Designing a minibinder against a phage gp6-like head-tail connector protein

The target is the phage gp6-like head-tail connector protein from Aquitalea: MAAILMLDEIKQQCRIEPDQTEEDDLLQQMEAAAVRACEDKIGGPLLHTPRQLVLSRWPLQGFLLLPTPNAFQVDRVEILQQGVMQEWTSWSARAEPESNALYLYCRQAWPLVDQDSDAIRIRYQAGLAASGEGVPEAVRQWLRFRVATYYQYREQFVSGNVANLGTALVDSLLHAYQFQEVVL

The starting design is a helical minibinder of 92 residues: HHSRLALLKEKADKEFEEYINELKEENPEDYEILLDMVERAENGEKPEEPSEKEIEIAVKLAELIPKAPRAFLKLLEKMLEDVEKRERRRNR

Modelled complex:
Amino acid sequence: MAAILMLDEIKQQCRIEPDQTEEDDLLQQMEAAAVRACEDKIGGPLLHTPRQLVLSRWPLQGFLLLPTPNAFQVDRVEILQQGVMQEWTSWSARAEPESNALYLYCRQAWPLVDQDSDAIRIRYQAGLAASGEGVPEAVRQWLRFRVATYYQYREQFVSGNVANLGTALVDSLLHAYQFQEVVL
Amino acid sequence: HHSRLALLKEKADKEFEEYINELKEENPEDYEILLDMVERAENGEKPEEPSEKEIEIAVKLAELIPKAPRAFLKLLEKMLEDVEKRERRRNR
């Protein structure tokens, strides 16, 4: 898995000499943990990642919200008909940048599908960037904060409540990349 | 024998304290934004759409908190007190 933060920038943030390599594996583990925490708070991947949604039935309305923030492309829709998974192409996808949502629309009507838990399969792409360098600076700053906090926690005694409040104060850096409510 | 690490931590503590004092003295509207952020964090509330100033403050806090955790604790206690004082005035 490609790192988003480079070791050199992590060491700069933590004030570690660049030529000290004894903690490189630990710093990379902390970076991976920071990325997972960030993805949990955003609700989706930071790097472009293929996703799959499996449904047993279509929604009642003529649109479907893909469940991952920052989804940006539907690759393929398959449906089970007469015991055979088939590609279905009479759909369109529309991004709503203000809410970080991607919607799938039927162009005419949702097709009938067999009664099965896996009757519908939607493959799509989600994420903020193709590479770590392309991840928005606010998110990169949040990641640097999180790695430095993990590193500091290892060396100093800080109460969990203080650490949690510290994290909450910087979480606004992630707001733009989460699902937003859409005012109708 | 005190280490140079201890001197760097004291310098970081002073930097954090100076930043907060500068908000209070020179930018009181920005300090009120910081107090709003502290209040939301204390209450466990989801962030609303942050202003450009809130993002600027969040960036600065992201730099200062990890390197000055003792100053952060002390400053956080004072900011929580200020939130309570502000709330009492609003409820009267």
């Amino acid at each position: 898995m490609a790192a988003i933060l480079m070791l050199d920038e992590i060491k700069q943030q933590c004030r570690i000499e660049p030529d000290q390599t004894e903690e490189d594996d630990l710093l990379q583990q902390m970076e991976a943990a920071a990325v997972r925490a960030c993805e949990d708070k955003i609700g989706g991947p930071l790097l472009h990642t293929p996703r799959q949604l499996v449904l047993s039935r279509w929604p009642l309305q003529g649109f479907l919200l893909l469940p991952t923030p920052n989804a940006f492309q539907v690759d393929r829709v398959e449906i089970l008909q007469q015991g055979v998974m088939q590609e279905w192409t009479s759909w369109s996808a529309r991004a709503e940048p203000e809410s970080n949502a991607l919607y799938l629309y039927c162009r005419q009507a949702w097709p009938l599908v067999d009664q099965d838990s896996d009757a519908i399969r939607i493959r799509y792409q989600a994420g903020l960037a193709a590479s770590g360098e392309g991840v928005p600076e606010a998110v990169r700053q949040w990641l640097r904060f999180r790695v430095a906090t993990y590193y500091q926690y290892r060396e100093q005694f800080v109460s969990g409540n203080v650490a949690n409040l510290g994290t909450a104060l910087v979480d606004s850096l992630l707001h733009a990349y989460q699902f937003q409510e859409v005012v109708l | 024998h005190h280490s140079r690490l201890a001197l760097l931590k004291e310098k970081a503590d002073k930097e954090f304290e100076e930043y907060i004092n500068e908000l209070k003295e020179e930018n009181p509207e920005d300090y009120e934004i910081l107090l709003d952020m502290v209040e939301r964090a204390e209450n466990g509330e989801k962030p609303e759409e942050p202003s450009e100033k809130e993002i600027e403050i969040a960036v600065k806090l992201a730099e200062l908190i990890p390197k000055a955790p003792r100053a952060f604790l002390k400053l956080l206690e004072k900011m929580l007190e200020d939130v309570e004082k502000r709330e009492r005035r609003r409820n009267r």

The binder initially rests on a largely helical site, where the target's Phe145, Leu165, Leu169, Val170 and Leu173 offer a hydrophobic surface alongside the polar Gln141, Gln152, Ser172 and His175. All structures and binding changes here are computed, not measured in the lab. Each trial makes substitutions in the current lead, the best design up to that point, and is compared with it.

Trial 1. Problem: Would the A62F, E63Q variant be a stronger or a weaker candidate for binding the target? Solution: Far weaker, the prediction says. In the binder's third helix, Ala62 nestles against the target's Gln141, Phe145 and Val170, while Glu63 grazes Gln141. The variant cannot be placed reliably on the target, so its contacts are unknown. A phenyl ring may crowd the space that suits a methyl group, but this trial cannot separate the substitutions. The starting design remains the lead.

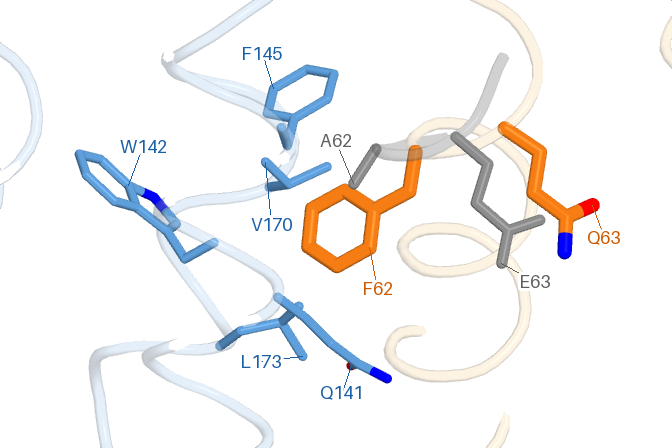
A62F and E63Q near the target's Gln141, Phe145 and Val170, with old side chains in gray, new ones in orange and target residues in blue. Dashes in these pictures mark polar contacts in a single prediction; the description keeps to bonds found in a majority of the models.

Trial 2. Problem: Is A12D harmful or helpful? Solution: Helpful, by the prediction. Ala12, in the binder's first helix, has no lasting contact with the target. Aspartate forms a salt bridge with Arg15 in a target loop, and the binder's Arg40 gains a hydrogen bond to the target's Ser172. Giving Arg15 a polar partner probably explains the gain. This variant becomes the current lead.

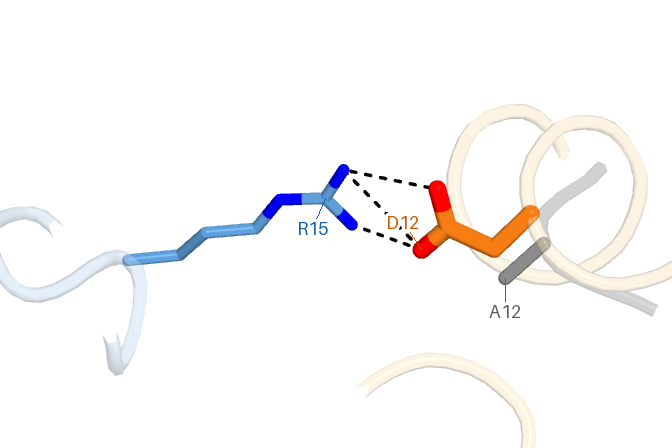
A12D beside the target's Arg15.

Trial 3. Problem: After D12S and K67R, does the binder bind the target more or less avidly? Solution: More avidly, as modelled. Ser12 trades the salt bridge for a hydrogen bond to the target's Arg15, and the binder's Glu15 now pairs with that charge. In the third helix, Lys67 merely brings a positive charge near Arg15. Arginine does too, but it also lies against the target's Gln13 and Arg15 and hydrogen-bonds to the backbone of Gln12 and Gln13. The backbone of the binder's Glu63 bonds to Gln13 as well. This network seems to outweigh lost contacts with the target's Leu169 and Ser172, and both substitutions carry forward.

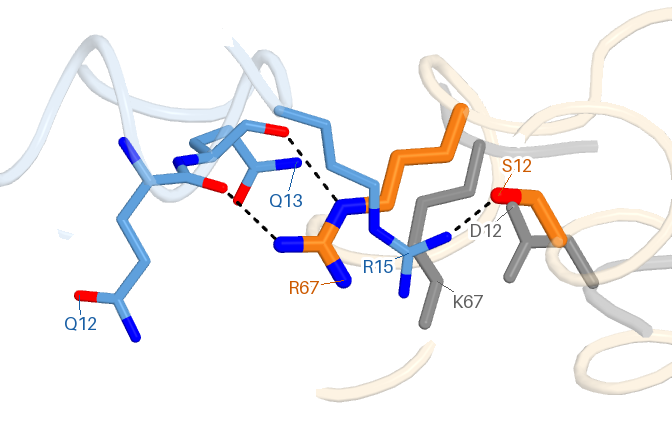
K67R and D12S with the target's Gln12, Gln13 and Arg15.

Trial 4. Problem: For binding to the target, is the A58E, E63N variant an upgrade or a downgrade? Solution: A large predicted downgrade. Ala58, in the third helix, touches the target's Leu173. Glutamate keeps that contact and hydrogen-bonds to Ser172 and the Leu173 backbone, while Asn63 bonds to the target's Gln141 instead of Gln13. However, the binder's Pro50 loses Ser172 and Ile55 loses Leu173. A charge beside a hydrophobic patch may cost more than the new bonds repay, though either substitution could be responsible. Neither is kept.

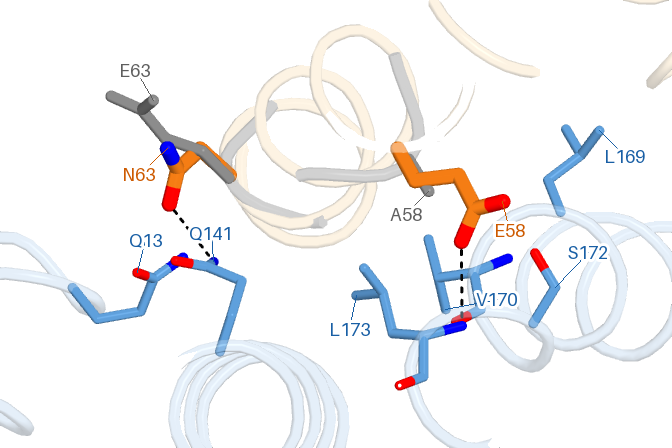
A58E and E63N near the target's Gln13, Gln141, Ser172 and Leu173.

Trial 5. Problem: If A41Y and L76F were the only differences from the current lead, would binding remain the same? Solution: No, it is predicted to decrease. In the second helix, Ala41 skims the target's Leu165, Ala168 and Leu169, whereas tyrosine presses on Leu165 and Ala168. In the fourth helix, Phe76 meets Leu165 just as leucine does. The binder's Met37, Phe72 and Leu73 also gain hydrophobic contacts, so the contacts do not explain the decline. The lead stands.

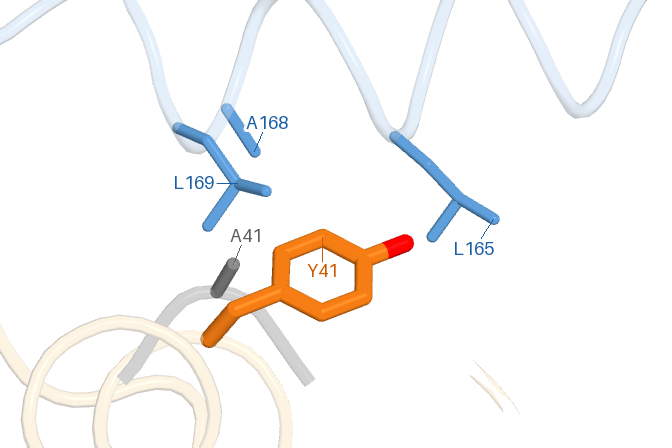
A41Y beside the target's Leu165, Ala168 and Leu169.

Trial 6. Problem: Suppose E48D and F72I were present. Would this become a poorer binder of the target? Solution: Yes, a much poorer one in the prediction. Binder loop residue 48 only brushes the target's His175, as either acid. Phe72, in the fourth helix, spreads over the target's Val162, Gly166 and Leu169, while isoleucine finds no consistent contact. Glycine leaves room for a flat ring, so losing the ring is the likelier cause, though it is not tested alone. Both substitutions are dropped.

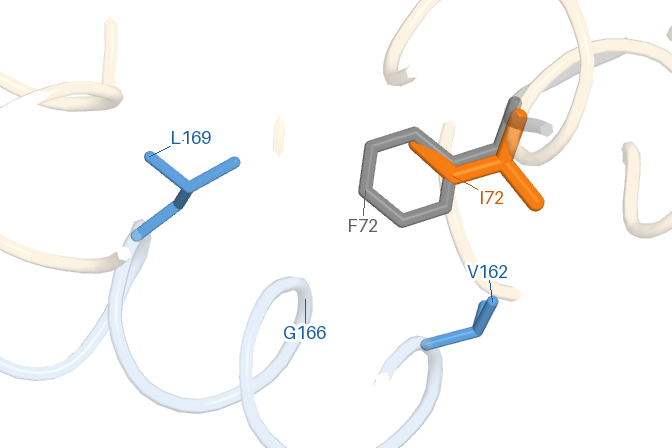
F72I with the target's Val162, Gly166 and Leu169.

Trial 7. Problem: Would the R67K variant be a stronger or a weaker candidate? Solution: Much weaker, as computed. Lysine still rests against the target's Arg15 but loses the hydrogen bonds to the Gln12 and Gln13 backbone, and the binder's Glu63 lets go of Gln13. Regained contacts with the target's Leu169 and Ser172 do not compensate. Since the charge is unchanged, arginine's broad, hydrogen-donating guanidinium group is probably what matters. Arg67 stays.

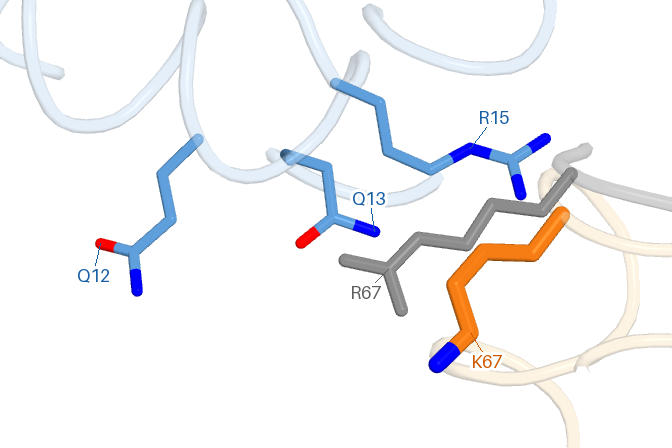
R67K with the target's Gln12, Gln13 and Arg15.

Trial 8. Problem: Is P66Y harmful or helpful? Solution: Very harmful, according to the prediction. Pro66, late in the third helix, fits against the target's Phe145 and Ala148. With tyrosine there, no trustworthy binding arrangement emerges. The large ring may simply lack room, although no new contacts can be read to confirm this. The lead is unchanged.

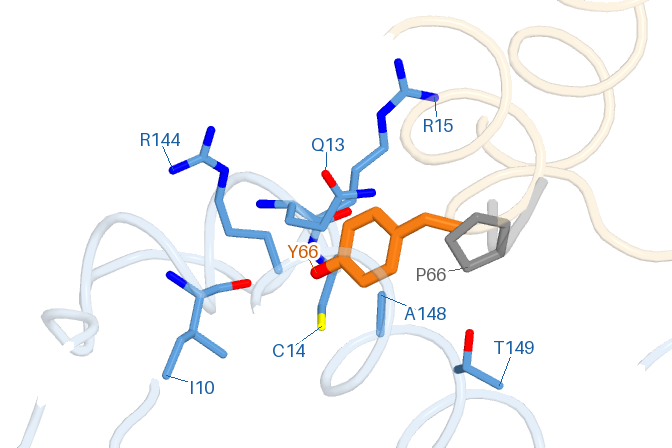
P66Y laid onto the earlier design's pose, near the target's Gln13, Arg144, Ala148 and Thr149.

Trial 9. Problem: After A41V and P66I, does the binder bind the target more or less avidly? Solution: Far less avidly, as modelled. Val41 makes fuller contact than alanine with the target's Leu165, Ala168 and Leu169. Ile66 retains the target's Phe145 and Ala148 and reaches Gln13, but the binder's Glu63 and Arg67 lose their hydrogen bonds to the Gln12–Gln13 segment. Isoleucine may disturb that network, though Val41 could contribute. Neither is adopted.

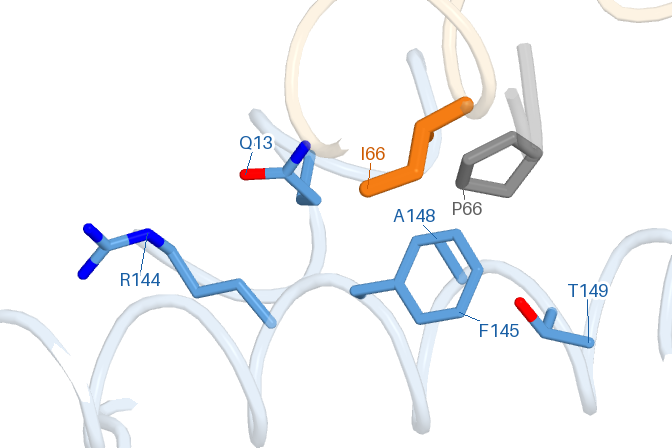
P66I among the target's Gln13, Phe145 and Ala148.

Trial 10. Problem: Is the E63Q, F72I variant an upgrade or a downgrade for binding? Solution: A steep predicted downgrade. Gln63 only grazes the target's Gln13, without the backbone hydrogen bond that Glu63 makes. Ile72 reaches the target's Val162 but misses Gly166 and Leu169. The same F72I appears in trial 6, which strengthens the case for the ring, but E63Q also features in a poor variant, so the blame cannot be divided. The lead holds.

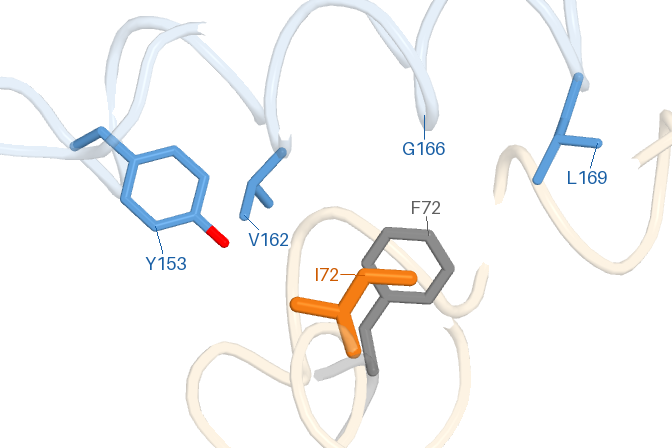
F72I near the target's Tyr153, Val162, Gly166 and Leu169.

Trial 11. Problem: If P66T and L76Y were the only differences from the current lead, would binding remain the same? Solution: No, it is expected to fall sharply. Thr66 still meets the target's Phe145 and Ala148 and adds hydrogen bonds to Gln13 and Gln152. Tyr76 touches the target's Leu169 as well as Leu165, and further bonds form to Ser172 and His175. Yet the binder's Glu63 loses Gln13 and Pro69 loses Gln152, suggesting a poorer fit around position 66, though Tyr76 may share the blame. Both are discarded.

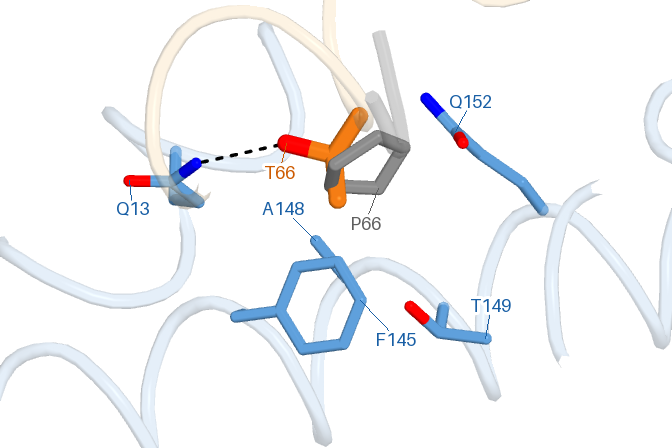
P66T with the target's Gln13, Phe145, Ala148 and Gln152.

Trial 12. Problem: Suppose R4Y and E49D were present. Would this become a poorer binder? Solution: No, it is predicted to be about as good as before. In the first helix, Tyr4 gives up arginine's salt bridge to the target's Glu17. In the binder's loop, Asp49 makes a backbone hydrogen bond to the target's His175, which glutamate leans against, and other binder residues gain contacts with Ser172. These peripheral changes may be minor or may cancel out. The lead is retained.

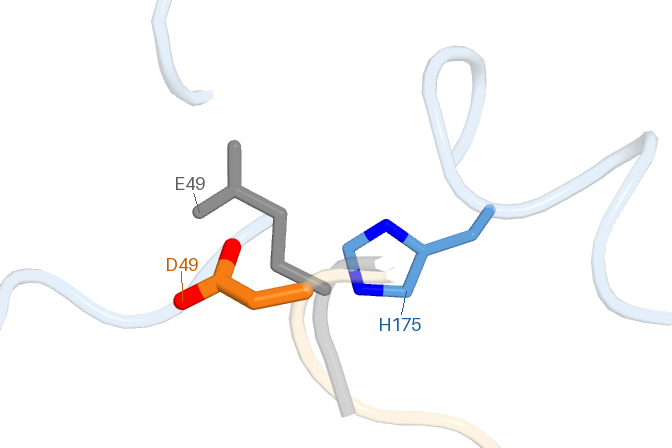
E49D beside the target's His175.

Trial 13. Problem: Would the R67Y variant be a stronger or a weaker candidate? Solution: Far weaker, the prediction indicates. Tyrosine hydrogen-bonds to the backbone of the target's Gln13 and Cys14 and touches Cys14, Arg15 and Gln152, but loses the bond to Gln12. The binder's Glu15 also parts from Arg15, Glu63 from Gln13 and Pro69 from Gln152. Like lysine, tyrosine seems unable to support the network around arginine, even though it removes a like charge beside Arg15. Arg67 is kept.

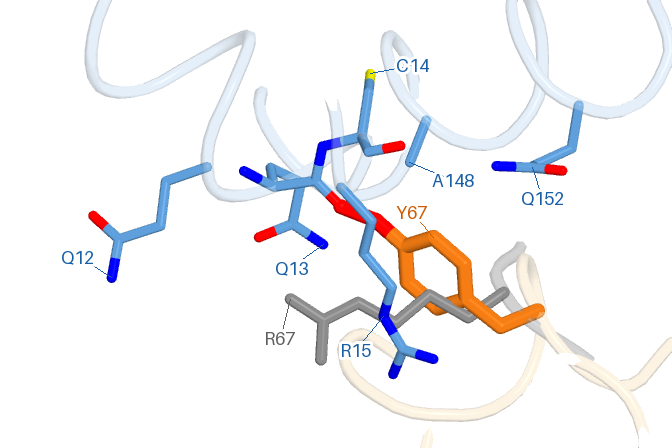
R67Y among the target's Gln12, Gln13, Cys14, Arg15 and Gln152.

Trial 14. Problem: Is P66S harmful or helpful? Solution: Strongly harmful, as computed. Serine hydrogen-bonds to the target's Gln13 and keeps Phe145 but loses Ala148, and the binder's Glu63 again releases Gln13. Bulk alone cannot explain position 66, since a small residue also fares badly. Proline's compact ring and constrained backbone probably set both its own fit and that of its neighbors, and it stays.

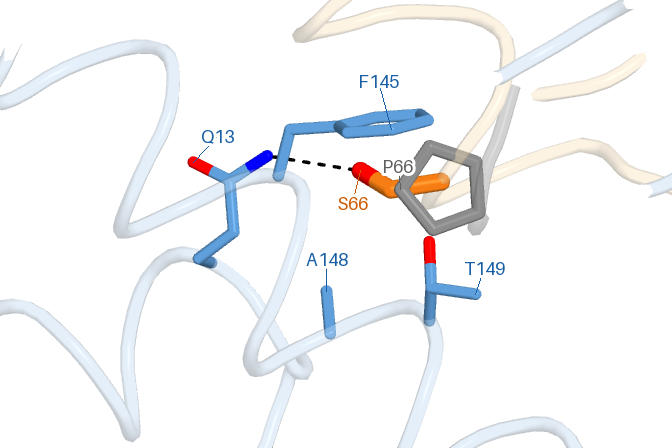
P66S with the target's Gln13, Phe145 and Ala148.

Trial 15. Problem: After A62F alone, does the binder bind the target more or less avidly? Solution: Much less avidly, in the prediction. Phenylalanine keeps alanine's contacts with the target's Gln141, Phe145 and Val170 and adds Leu173. Despite some gains elsewhere, the binder's Ser12 and Glu15 both lose the target's Arg15, and Pro50 loses His175. The ring probably acts as a wedge that shifts the binder, which would also fit trial 1. Ala62 remains.

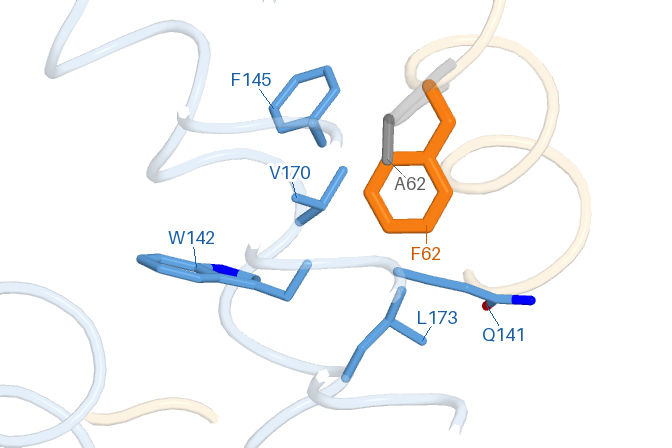
A62F among the target's Gln141, Phe145, Val170 and Leu173.

Trial 16. Problem: Is the E54T, L73S variant an upgrade or a downgrade for binding? Solution: A predicted upgrade. Before and after, binder residue 54 in the third helix only skims the target's Ser172, and residue 73 in the fourth only skims Val162. The binder's Val38 regains the target's Leu169, but it does so in the two preceding variants too, so the contacts leave the gain unexplained. Neither substitution can be credited alone, and both carry forward.

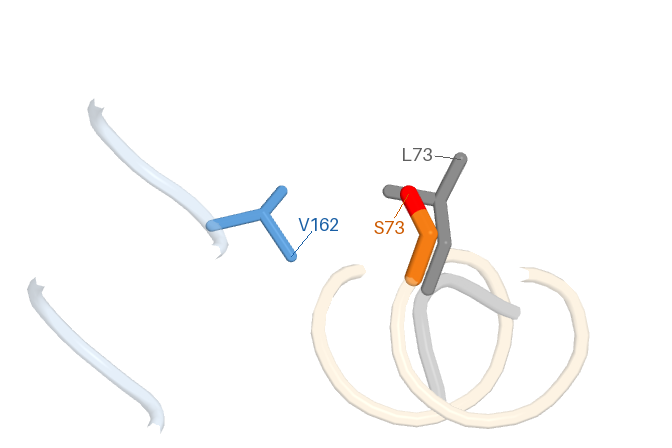
L73S beside the target's Val162.

The trial 16 variant is the best overall. It differs from the start by A12S, E54T, K67R and L73S, and is predicted to bind far better, with a confidently modelled interface: HHSRLALLKEKSDKEFEEYINELKEENPEDYEILLDMVERAENGEKPEEPSEKTIEIAVKLAELIPRAPRAFSKLLEKMLEDVEKRERRRNR

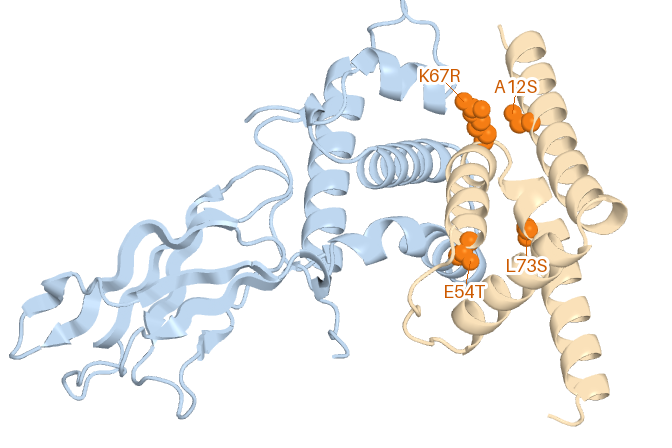
The final complex, with the target in pale blue, the binder in pale orange and side chains that differ from the start as orange spheres.

What does this target want from a binder? The predictions favor a close hydrophobic fit along its helices, with the binder's small Ala62 and rigid Pro66 against the target's Phe145. They also appear to favor a small residue at 58 against Leu173 and an aromatic ring at 72 over Val162, Gly166 and Leu169, though those positions change only in pairs. The binder's Val38, Ile55, Leu61, Ile65 and Leu76 complete this surface.

At the target's Gln12 to Arg15, the predictions favor arginine at binder position 67 to bond with the backbone, and polar partners for Arg15, such as aspartate or serine at 12 and glutamate at 15. They argue against bulk at 62, replacing Pro66 or Arg67, and disturbing the bond from the Glu63 backbone to the target's Gln13. Extra contacts often accompany weaker predicted binding when they come at the expense of this arrangement.